A single tryptophan gives this site its character: it lies on a helix of the target, with acidic side chains, basic side chains and small greasy patches close around it. The target is the UPF0175 protein APE_0276a, from an archaeon, and the binder is an antibody Fv with a heavy chain (H:) and a light chain (L:). Every pose and every binding outcome below was computed from modelled complexes; none was measured.

Target sequence: MAGIGSRRIVIEVPEGLRVPPGELEKRLRIELALRLYEKGIASLGQARKIAGLSKWDFLELLAREGIPLHYSEEELKEDLEVAKKLAEK

Starting binder: VH: EVKLVESGGGLVKPGGSLKLSCAASGFKFKTYRMSWIRQTPEKRLEWVATIGPEEFLKYYPDSVKGRFTISKDNARNTLYLQMSSLRSGDTALYYCTRFPSIFTNESVWGQGTTVTVSS VL: DVLMTQTPLSLPVSLGDQASISCRSSQSLPKYNGEYYLEWYLQKPGQSPKLLIYKASNRASGVPDRFSGSGSGTDFTLKISRVEAEDLGVYYCFQYNDSSLTFGSGTKLEIK

Predicted structure:
Amino acid sequence: MAGIGSRRIVIEVPEGLRVPPGELEKRLRIELALRLYEKGIASLGQARKIAGLSKWDFLELLAREGIPLHYSEEELKEDLEVAKKLAEK
Amino acid sequence: EVKLVESGGGLVKPGGSLKLSCAASGFKFKTYRMSWIRQTPEKRLEWVATIGPEEFLKYYPDSVKGRFTISKDNARNTLYLQMSSLRSGDTALYYCTRFPSIFTNESVWGQGTTVTVSS
Amino acid sequence: DVLMTQTPLSLPVSLGDQASISCRSSQSLPKYNGEYYLEWYLQKPGQSPKLLIYKASNRASGVPDRFSGSGSGTDFTLKISRVEAEDLGVYYCFQYNDSSLTFGSGTKLEIK
């Protein structure tokens, strides 16, 4: 709703993580989003924003990871807010 | 390998009902979103319905909302479209589709099944 | 809902010509991870549409490099550098976002 913003956090990771070159940030965003959603810390809309994925891509990702979709009034409200912001641009 | 085959089209009077089926093979059907797209006699392509990986996740444009129901049976790899309160404007070739997504860069369409609404 | 306007509606060409097809959206398309979810399709007579370009500029598997896609925001373009007979048919642009899936009206590429 009003006041929706973002925070920037810097995290140092060790060298030698086993990800293809140039894909570390994308992989970390996806893993963080999945875990925060699975634990109920992030709503569907928040997790999608962290991952940088469309609704449809994130839903497919959840399905492949075997993470149950949970549905809450907050998740519905955030989906509506994302749609409104996309329409205003 | 990846294949979608639609069936169930036909001639229907206005106000009537019809159920379309789409048999899917060659991929993990349950983890993908699936869509119905129709092509009108004027050759316009129109979105009809989309279902998410979860069977309860269903989305429609306003033009068919309340009249059409998309569903799927993940155990049988089959997508459905239940159409009711049909109008002449629903006359079209109906395609079952799987669009590119996070897990595939392929776009898969069946051959389509024709629905004709005529009195 | 996002409207997708294609121009021209008909594009007569001679074989070997360059062709350019424009697709304009009624509102700025969303970007996901730096990419627009915009696609180009070719439908030949009697066939279902086949994917040419995904994410605005990536060629689908098996698509010749004479096809290229570009654009951003509201304006997207498909170019064919040297038209061959197998390229004739109707071209559609397509966008999908969280709430809607929208095709352009189509551009018929045909011989003069």

Numbering ran sequentially along each chain. Binder residues carry H: or L:, and target residues carry no prefix. The tryptophan was Trp56. Around it lay Asp57 and Glu60 (acidic), Arg48, Lys55 and Arg64 (basic), and Leu53, Leu59, Ala63 and Leu69 (hydrophobic). In the starting model the heavy chain covered Trp56, Glu60 and the leucines, while the light chain held Leu53, Asp57, Lys55 and Arg48. Each variant was compared with the baseline, meaning the best design so far.

## Variant 1: H:Ser101 and L:Tyr37

Predicted affinity class for H:serine 101 to arginine with L:tyrosine 37 to arginine: compromised, by a large margin. In the baseline, H:Ser101 hydrogen-bonded to Glu60, and L:Tyr37 both hydrogen-bonded to Asp57 and lay against it. Neither arginine could be placed reliably in the model. Positive charge near two acids sounds favorable, so the contacts do not explain the result. The baseline stayed as it was.

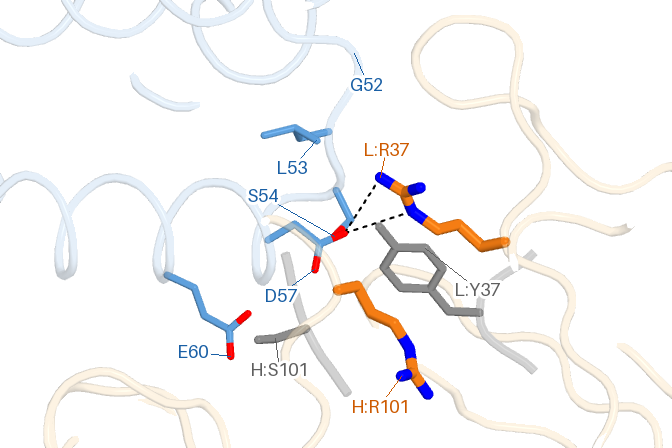
L:Tyr37 to arginine and H:Ser101 to arginine, with the old side chains gray, the new ones orange and target residues Gly52, Leu53, Ser54, Asp57 and Glu60 blue. These views use one predicted model apiece and draw its polar contacts as dashes; the discussion ignores those that don't recur across predictions.

## Variant 2: H:Thr31 and H:Phe103

Mutations H:threonine 31 to isoleucine and H:phenylalanine 103 to tyrosine; predicted affinity flag: down. H:Thr31 had rested against Ala63, whereas H:Ile31 only grazed Ala63 and Glu60. H:Tyr103 gained a hydrogen bond to the backbone of Glu60 and still touched Glu60 and Arg64, but lost Leu61. The thinner hydrophobic contact may have contributed, though the pair cannot be split. The baseline was kept.

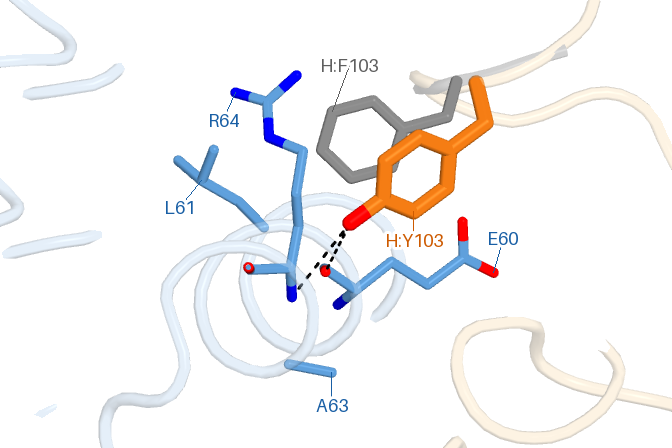
H:Phe103 to tyrosine beside target residues Glu60, Leu61, Ala63 and Arg64.

## Variant 3: H:Arg33 and L:Asn33

In comparison to the baseline, the binder carrying H:arginine 33 to alanine and L:asparagine 33 to glutamine showed a predicted gain in affinity. H:Arg33 had covered Trp56 and formed salt bridges with Asp57 and Glu60. H:Ala33 gave these up, keeping only its backbone hydrogen bond to Glu60. L:Gln33 kept the backbone pairing with Gly52 and newly touched Lys26 and Leu53. Glutamine's longer side chain may have helped, but no variant isolated it. Both mutations were carried forward.

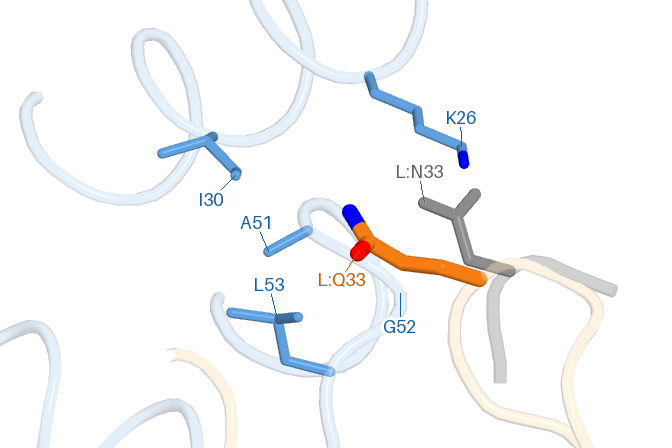
L:Asn33 to glutamine, with the old binder laid onto the new pose, near target residues Lys26, Ile30, Ala51, Gly52 and Leu53.

## Variant 4: H:Lys30 and L:Asp98

If H:lysine 30 to phenylalanine and L:aspartate 98 to isoleucine were made together, binding was predicted to be much poorer. Position H:30 hardly met Ala63 before or after. L:Asp98 had made a salt bridge with Arg48 and hydrogen bonds to Lys55; L:Ile98 kept only packing against Lys55. An uncharged side chain cannot replace the salt bridge, a likely part of the loss. The baseline remained.

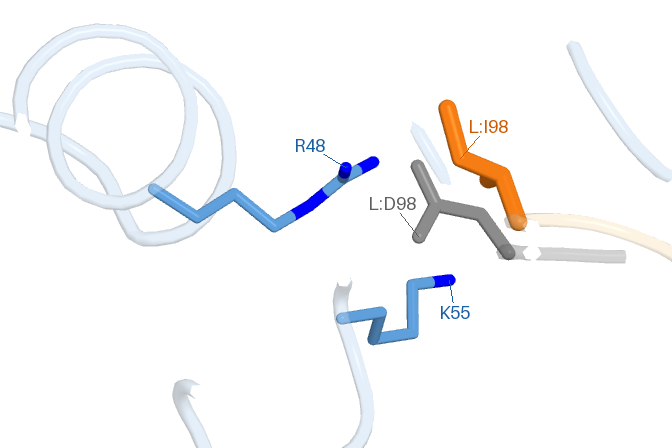
L:Asp98 to isoleucine, with the old binder laid onto the new pose, near target residues Arg48 and Lys55.

## Variant 5: H:Phe103 and L:Asp98

The variant with H:phenylalanine 103 to leucine and L:aspartate 98 to leucine was predicted to bind the target far worse. H:Phe103 had lain across Glu60, Leu61 and Arg64, and L:Asp98 had held Arg48 and Lys55. The model could not settle either leucine, so its new contacts cannot be read. Leucine does lack the charge needed to pair with Arg48, which probably mattered. Neither mutation was kept.

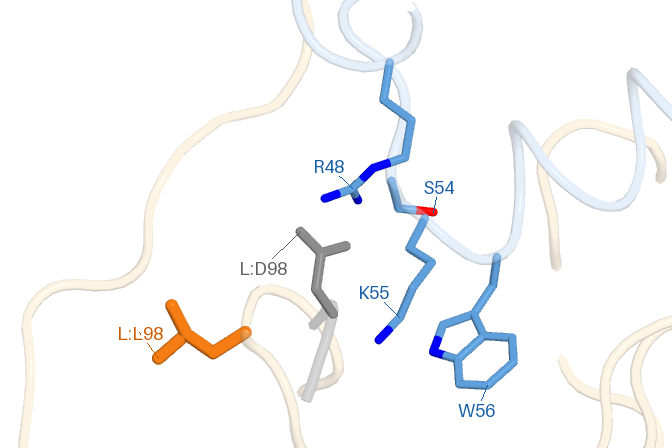
L:Asp98 to leucine, with the variant laid onto the earlier design's pose, near target residues Arg48, Ser54, Lys55 and Trp56.

## Variant 6: H:Ala33 and H:Ile102

Predicted affinity class for H:alanine 33 to serine with H:isoleucine 102 to serine: strongly compromised. H:Ser33 kept the backbone hydrogen bond to Glu60 and added nothing. H:Ile102 had packed against Leu53 and Asp57. H:Ser102 kept its backbone hydrogen bond to Asp57 and gained another to the same residue, but let go of Leu53. Losing hydrophobic bulk there plausibly outweighed the added polar contact. The baseline stood.

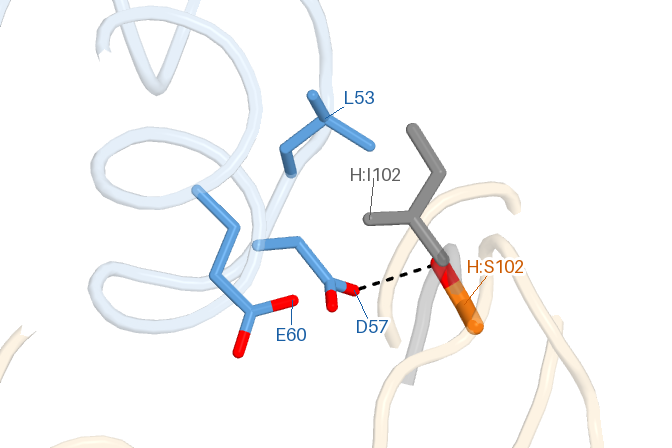
H:Ile102 to serine beside target residues Leu53, Asp57 and Glu60.

## Variant 7: H:Ala33 and H:Leu57

Mutations H:alanine 33 to histidine and H:leucine 57 to isoleucine; predicted affinity flag: up. H:His33 covered Trp56 and Leu59 and added a hydrogen bond to Glu60 while keeping the backbone one. H:Ile57 stayed on Leu59 but left Leu69. Elsewhere L:Leu101 reached Trp56, while H:Tyr59 released Trp56 and Lys55. Histidine is both aromatic and polar, which seems to suit a tryptophan beside a glutamate. Both mutations joined the baseline, though their shares are unknown.

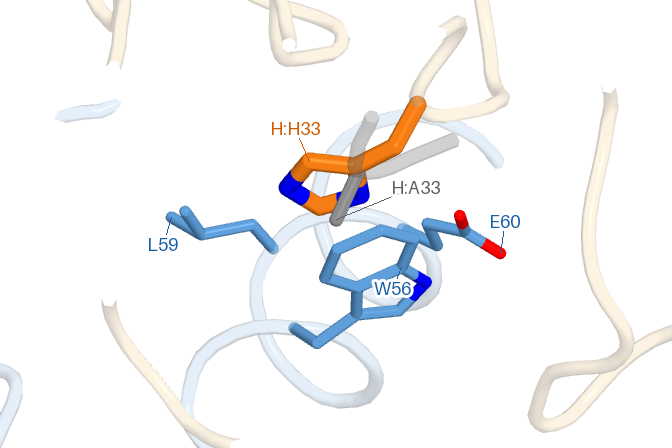
H:Ala33 to histidine beside target residues Trp56, Leu59 and Glu60.

## Variant 8: H:Thr31 and L:Tyr96

In comparison to the baseline, the binder carrying H:threonine 31 to isoleucine and L:tyrosine 96 to lysine showed a predicted gain in affinity. H:Thr31 had touched Ala63 and hydrogen-bonded to Arg64; H:Ile31 packed against both. L:Lys96 kept the contact with Trp56 that L:Tyr96 had made. H:Tyr32 lost a hydrogen bond to Arg64. Isoleucine's larger hydrophobic surface may have helped, although the same mutation sat in a poorer pair earlier, against a different baseline. Both mutations were carried forward.

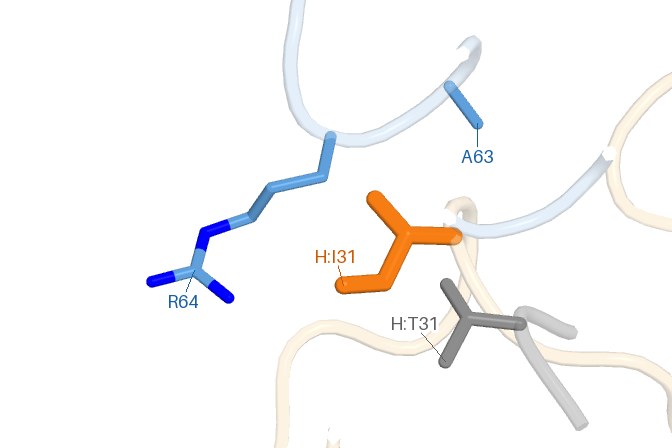
H:Thr31 to isoleucine beside target residues Ala63 and Arg64.

## Variant 9: H:Pro53 and L:Tyr32

If H:proline 53 to phenylalanine and L:tyrosine 32 to phenylalanine were made, binding was predicted to be much poorer. H:Phe53 kept Leu59 and Ala63 and gained Leu69, but lost Glu60. L:Phe32 held Leu53 and Ser54 just as the tyrosine had. Other contacts slipped: H:Ile31 left Arg64, and H:Phe99 left Trp56. The bulkier ring at H:53 may have disturbed its neighbors. The baseline was unchanged.

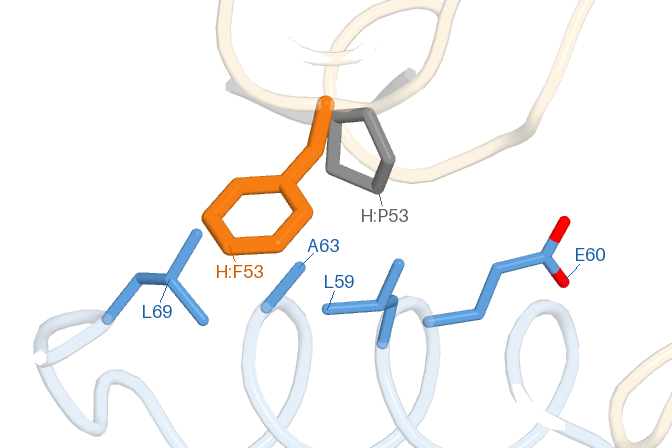
H:Pro53 to phenylalanine beside target residues Leu59, Glu60, Ala63 and Leu69.

## Variant 10: H:His33 and H:Phe103

The variant with H:histidine 33 to arginine and H:phenylalanine 103 to leucine was predicted to bind the target worse. H:Arg33 kept Trp56 and the backbone hydrogen bond to Glu60, but lost Leu59 and the histidine's own hydrogen bond to Glu60. H:Leu103 kept Glu60 and Arg64 without Leu61. The whole pose shifted, and H:Ile102 came off Leu53. Leucine's smaller, non-aromatic side chain may have covered less. The baseline held.

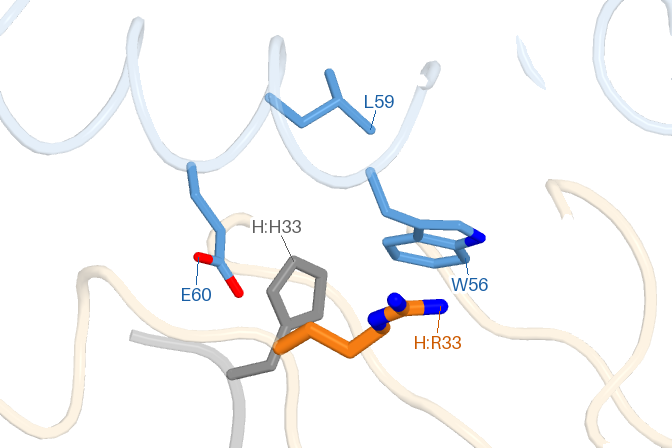
H:His33 to arginine beside target residues Trp56, Leu59 and Glu60.

## Variant 11: H:Pro100 and H:Ile102

Predicted affinity class for H:proline 100 to arginine with H:isoleucine 102 to valine: compromised. H:Pro100 had only brushed Trp56, and H:Arg100 only brushed Asp57. H:Val102 kept its backbone hydrogen bond and packing at Asp57 but no longer reached Leu53. Valine is smaller than isoleucine, which probably explains that lost contact. H:Phe99 also left Trp56, while H:Tyr59 moved onto it. Neither mutation was kept.

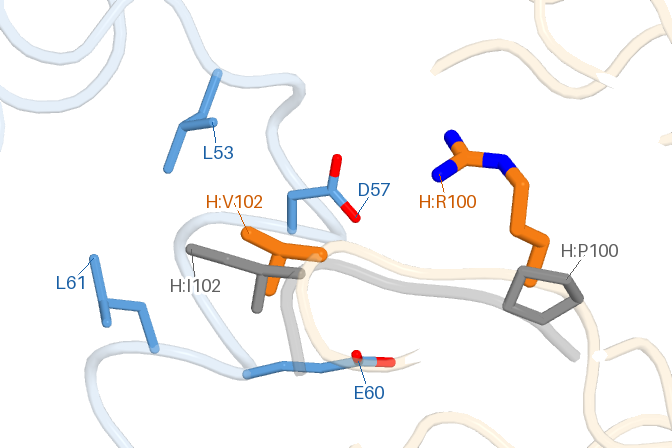
H:Ile102 to valine and H:Pro100 to arginine beside target residues Leu53, Asp57, Glu60 and Leu61.

## Variant 12: H:Ile31 and L:Lys96

Mutations H:isoleucine 31 to lysine and L:lysine 96 to valine; predicted affinity flag: down, and steeply. H:Lys31 stayed on Ala63 and hydrogen-bonded to its backbone, but lost its packing against Arg64. L:Val96 still touched Trp56. Lysine and Arg64 are both positively charged, so repulsion is a reasonable suspect, though the light-chain change came with it. The baseline stayed.

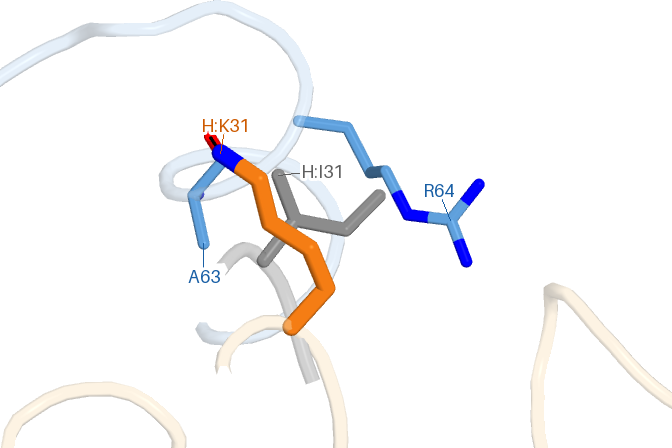
H:Ile31 to lysine beside target residues Ala63 and Arg64.

## Variant 13: H:His33 and H:Pro53

In comparison to the baseline, the binder carrying H:histidine 33 to tyrosine and H:proline 53 to leucine showed a large predicted loss of affinity. H:Tyr33 kept only Trp56, losing Leu59 and both hydrogen bonds to Glu60. H:Leu53 kept Glu60 and Ala63 but not Leu59. Tyrosine is aromatic too, so an aromatic ring alone appears not to be enough at H:33. The baseline was retained.

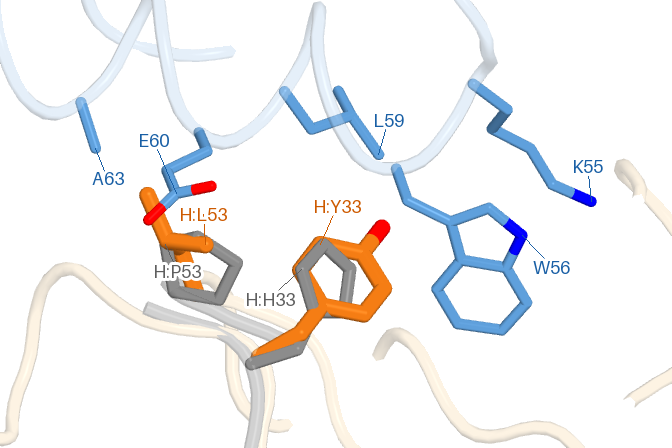
H:His33 to tyrosine and H:Pro53 to leucine beside target residues Lys55, Trp56, Leu59, Glu60 and Ala63.

## Variant 14: H:Ser101 and H:Phe103

If H:serine 101 to arginine and H:phenylalanine 103 to tyrosine were made, binding was predicted to be poorer. H:Arg101 looked busy: a salt bridge with Asp57, a hydrogen bond to Ser54, and packing against Trp56 and Glu60. Yet H:Tyr103 lost Glu60, H:Ile102 lost its backbone hydrogen bond to Asp57, and H:Phe99 and L:Lys96 left Trp56. The large arginine may have displaced these neighbors. Neither mutation was adopted.

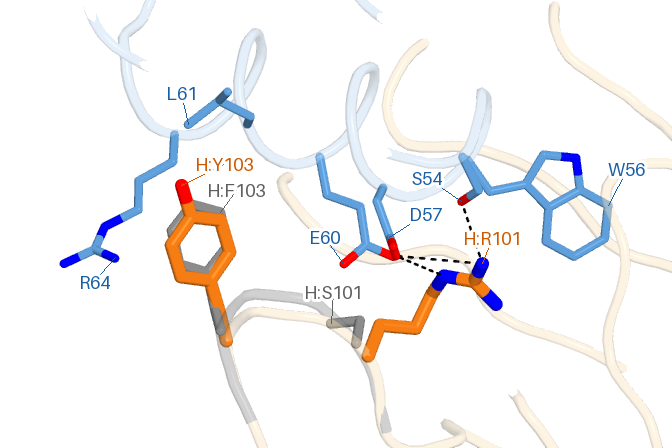
H:Ser101 to arginine and H:Phe103 to tyrosine beside target residues Ser54, Trp56, Asp57, Glu60, Leu61 and Arg64.

## Variant 15: H:Ser35 and L:Tyr37

The variant with H:serine 35 to arginine and L:tyrosine 37 to asparagine was predicted to bind the target far worse. Position H:35 barely met Trp56 either way, so its contacts explain nothing. L:Asn37 lost both the hydrogen bond and the packing at Asp57, and only skimmed Ser54. Asparagine is smaller than tyrosine and has no ring, a likely reason for the lost contact. The baseline was kept.

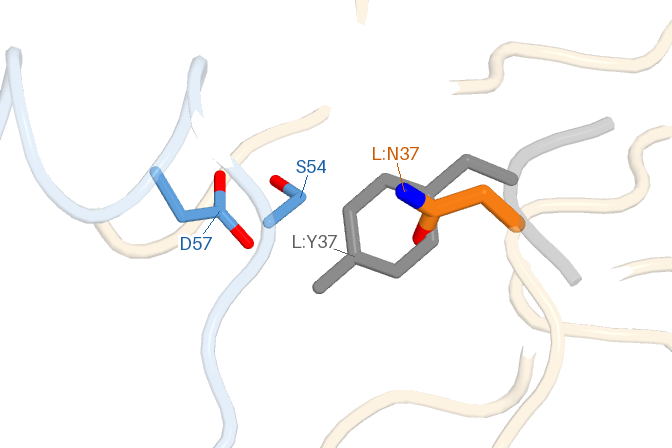
L:Tyr37 to asparagine beside target residues Ser54 and Asp57.

## Variant 16: H:His33 and L:Lys96

Predicted affinity class for H:histidine 33 to asparagine with L:lysine 96 to alanine: compromised. H:Asn33 kept its contacts with Trp56 and Glu60, including both hydrogen bonds to Glu60, and added one to the backbone of Trp56, but lost Leu59. L:Ala96 had no lasting contact with the target, and H:Phe99 and L:Leu101 also left Trp56. Alanine is probably too short to cover the tryptophan. The baseline stood.

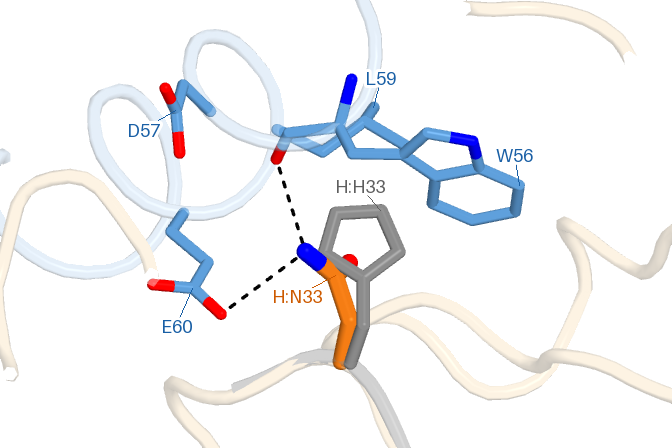
H:His33 to asparagine, with the old binder laid onto the new pose, near target residues Trp56, Asp57, Leu59 and Glu60.

## Variant 17: H:Ser35 and H:Phe99

Mutations H:serine 35 to arginine and H:phenylalanine 99 to histidine; predicted affinity flag: down, by a wide margin. H:Arg35 again hardly touched Trp56. H:Phe99 had packed against Trp56, whereas H:His99 held nothing on the target. Histidine is more polar than phenylalanine, which may suit this contact less. The cost of each mutation could not be separated. The baseline was unchanged.

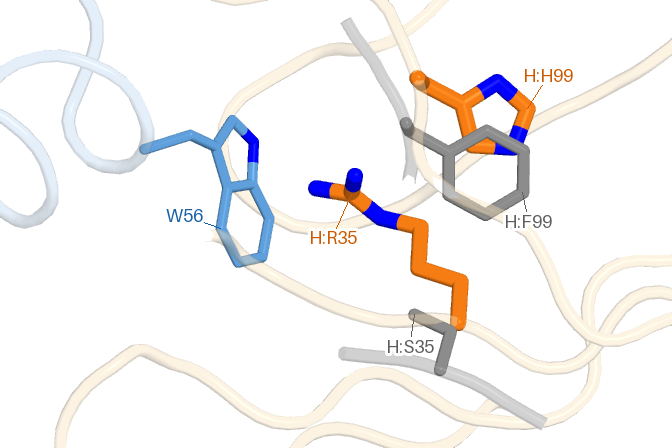
H:Ser35 to arginine and H:Phe99 to histidine beside target residue Trp56.

## Variant 18: H:His33 and L:Lys96

In comparison to the baseline, the binder carrying H:histidine 33 to arginine and L:lysine 96 to serine showed a predicted loss of affinity. H:Arg33 once more kept Trp56 and the backbone hydrogen bond to Glu60, without Leu59 or the second hydrogen bond. L:Ser96 no longer held Trp56, perhaps because serine is so short. The pose shifted, and H:Phe99 and L:Leu101 also left Trp56. Neither mutation was carried forward.

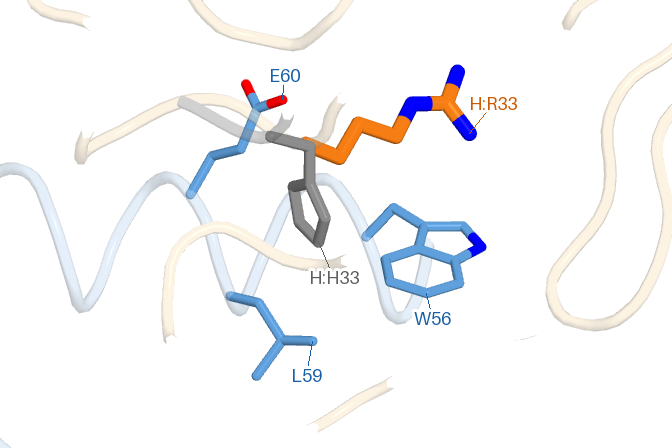
H:His33 to arginine beside target residues Trp56, Leu59 and Glu60.

## The best design and what the site wants

The best design was therefore the baseline set by variant 8. It carried H:Ile31, H:His33, H:Ile57, L:Gln33 and L:Lys96, and was predicted to bind far better than the start.

Best design: VH: EVKLVESGGGLVKPGGSLKLSCAASGFKFKIYHMSWIRQTPEKRLEWVATIGPEEFIKYYPDSVKGRFTISKDNARNTLYLQMSSLRSGDTALYYCTRFPSIFTNESVWGQGTTVTVSS VL: DVLMTQTPLSLPVSLGDQASISCRSSQSLPKYQGEYYLEWYLQKPGQSPKLLIYKASNRASGVPDRFSGSGSGTDFTLKISRVEAEDLGVYYCFQKNDSSLTFGSGTKLEIK

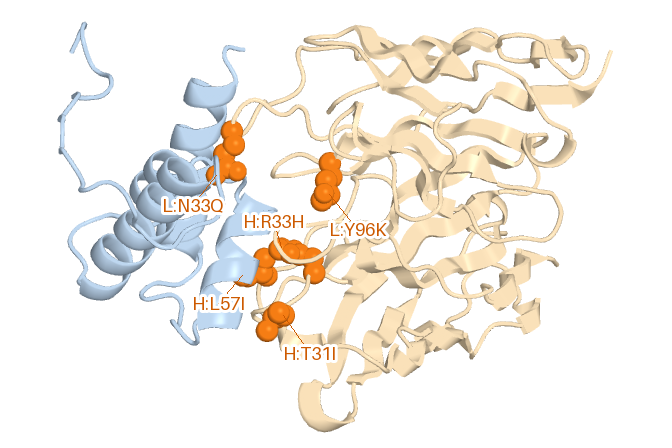
The whole final complex, with the target pale blue, the binder pale orange and the side chains that differ from the start shown as orange spheres.

The predictions favored a binder that covered Trp56 from several sides. At H:33, histidine did best: it met Trp56, Leu59 and Glu60 together, while arginine, tyrosine and asparagine each sat in poorer pairs. H:Phe99 and L:Lys96 added cover. At L:96, alanine and serine lost the tryptophan; valine kept it, but in a pair that fared badly.

Around that center, the site appeared to want an acid at L:98 for Arg48 and Lys55, since both hydrophobic replacements came with large predicted losses. It favored tyrosine at L:37 for Asp57, isoleucine at H:102 to reach Leu53, and phenylalanine at H:103 over Glu60, Leu61 and Arg64. Proline at H:53 was better left alone. Isoleucine at H:31 suited Ala63 and Arg64 in the later background, though not in the first.

The predictions advised against lysine at H:31 beside Arg64, and against arginine at H:101 or H:35, even where it gained a salt bridge. New contacts did not guarantee a better outcome. Because mutations always came in pairs, these preferences are inferences, strongest where different partners gave the same direction, as at L:98, L:37 and H:103.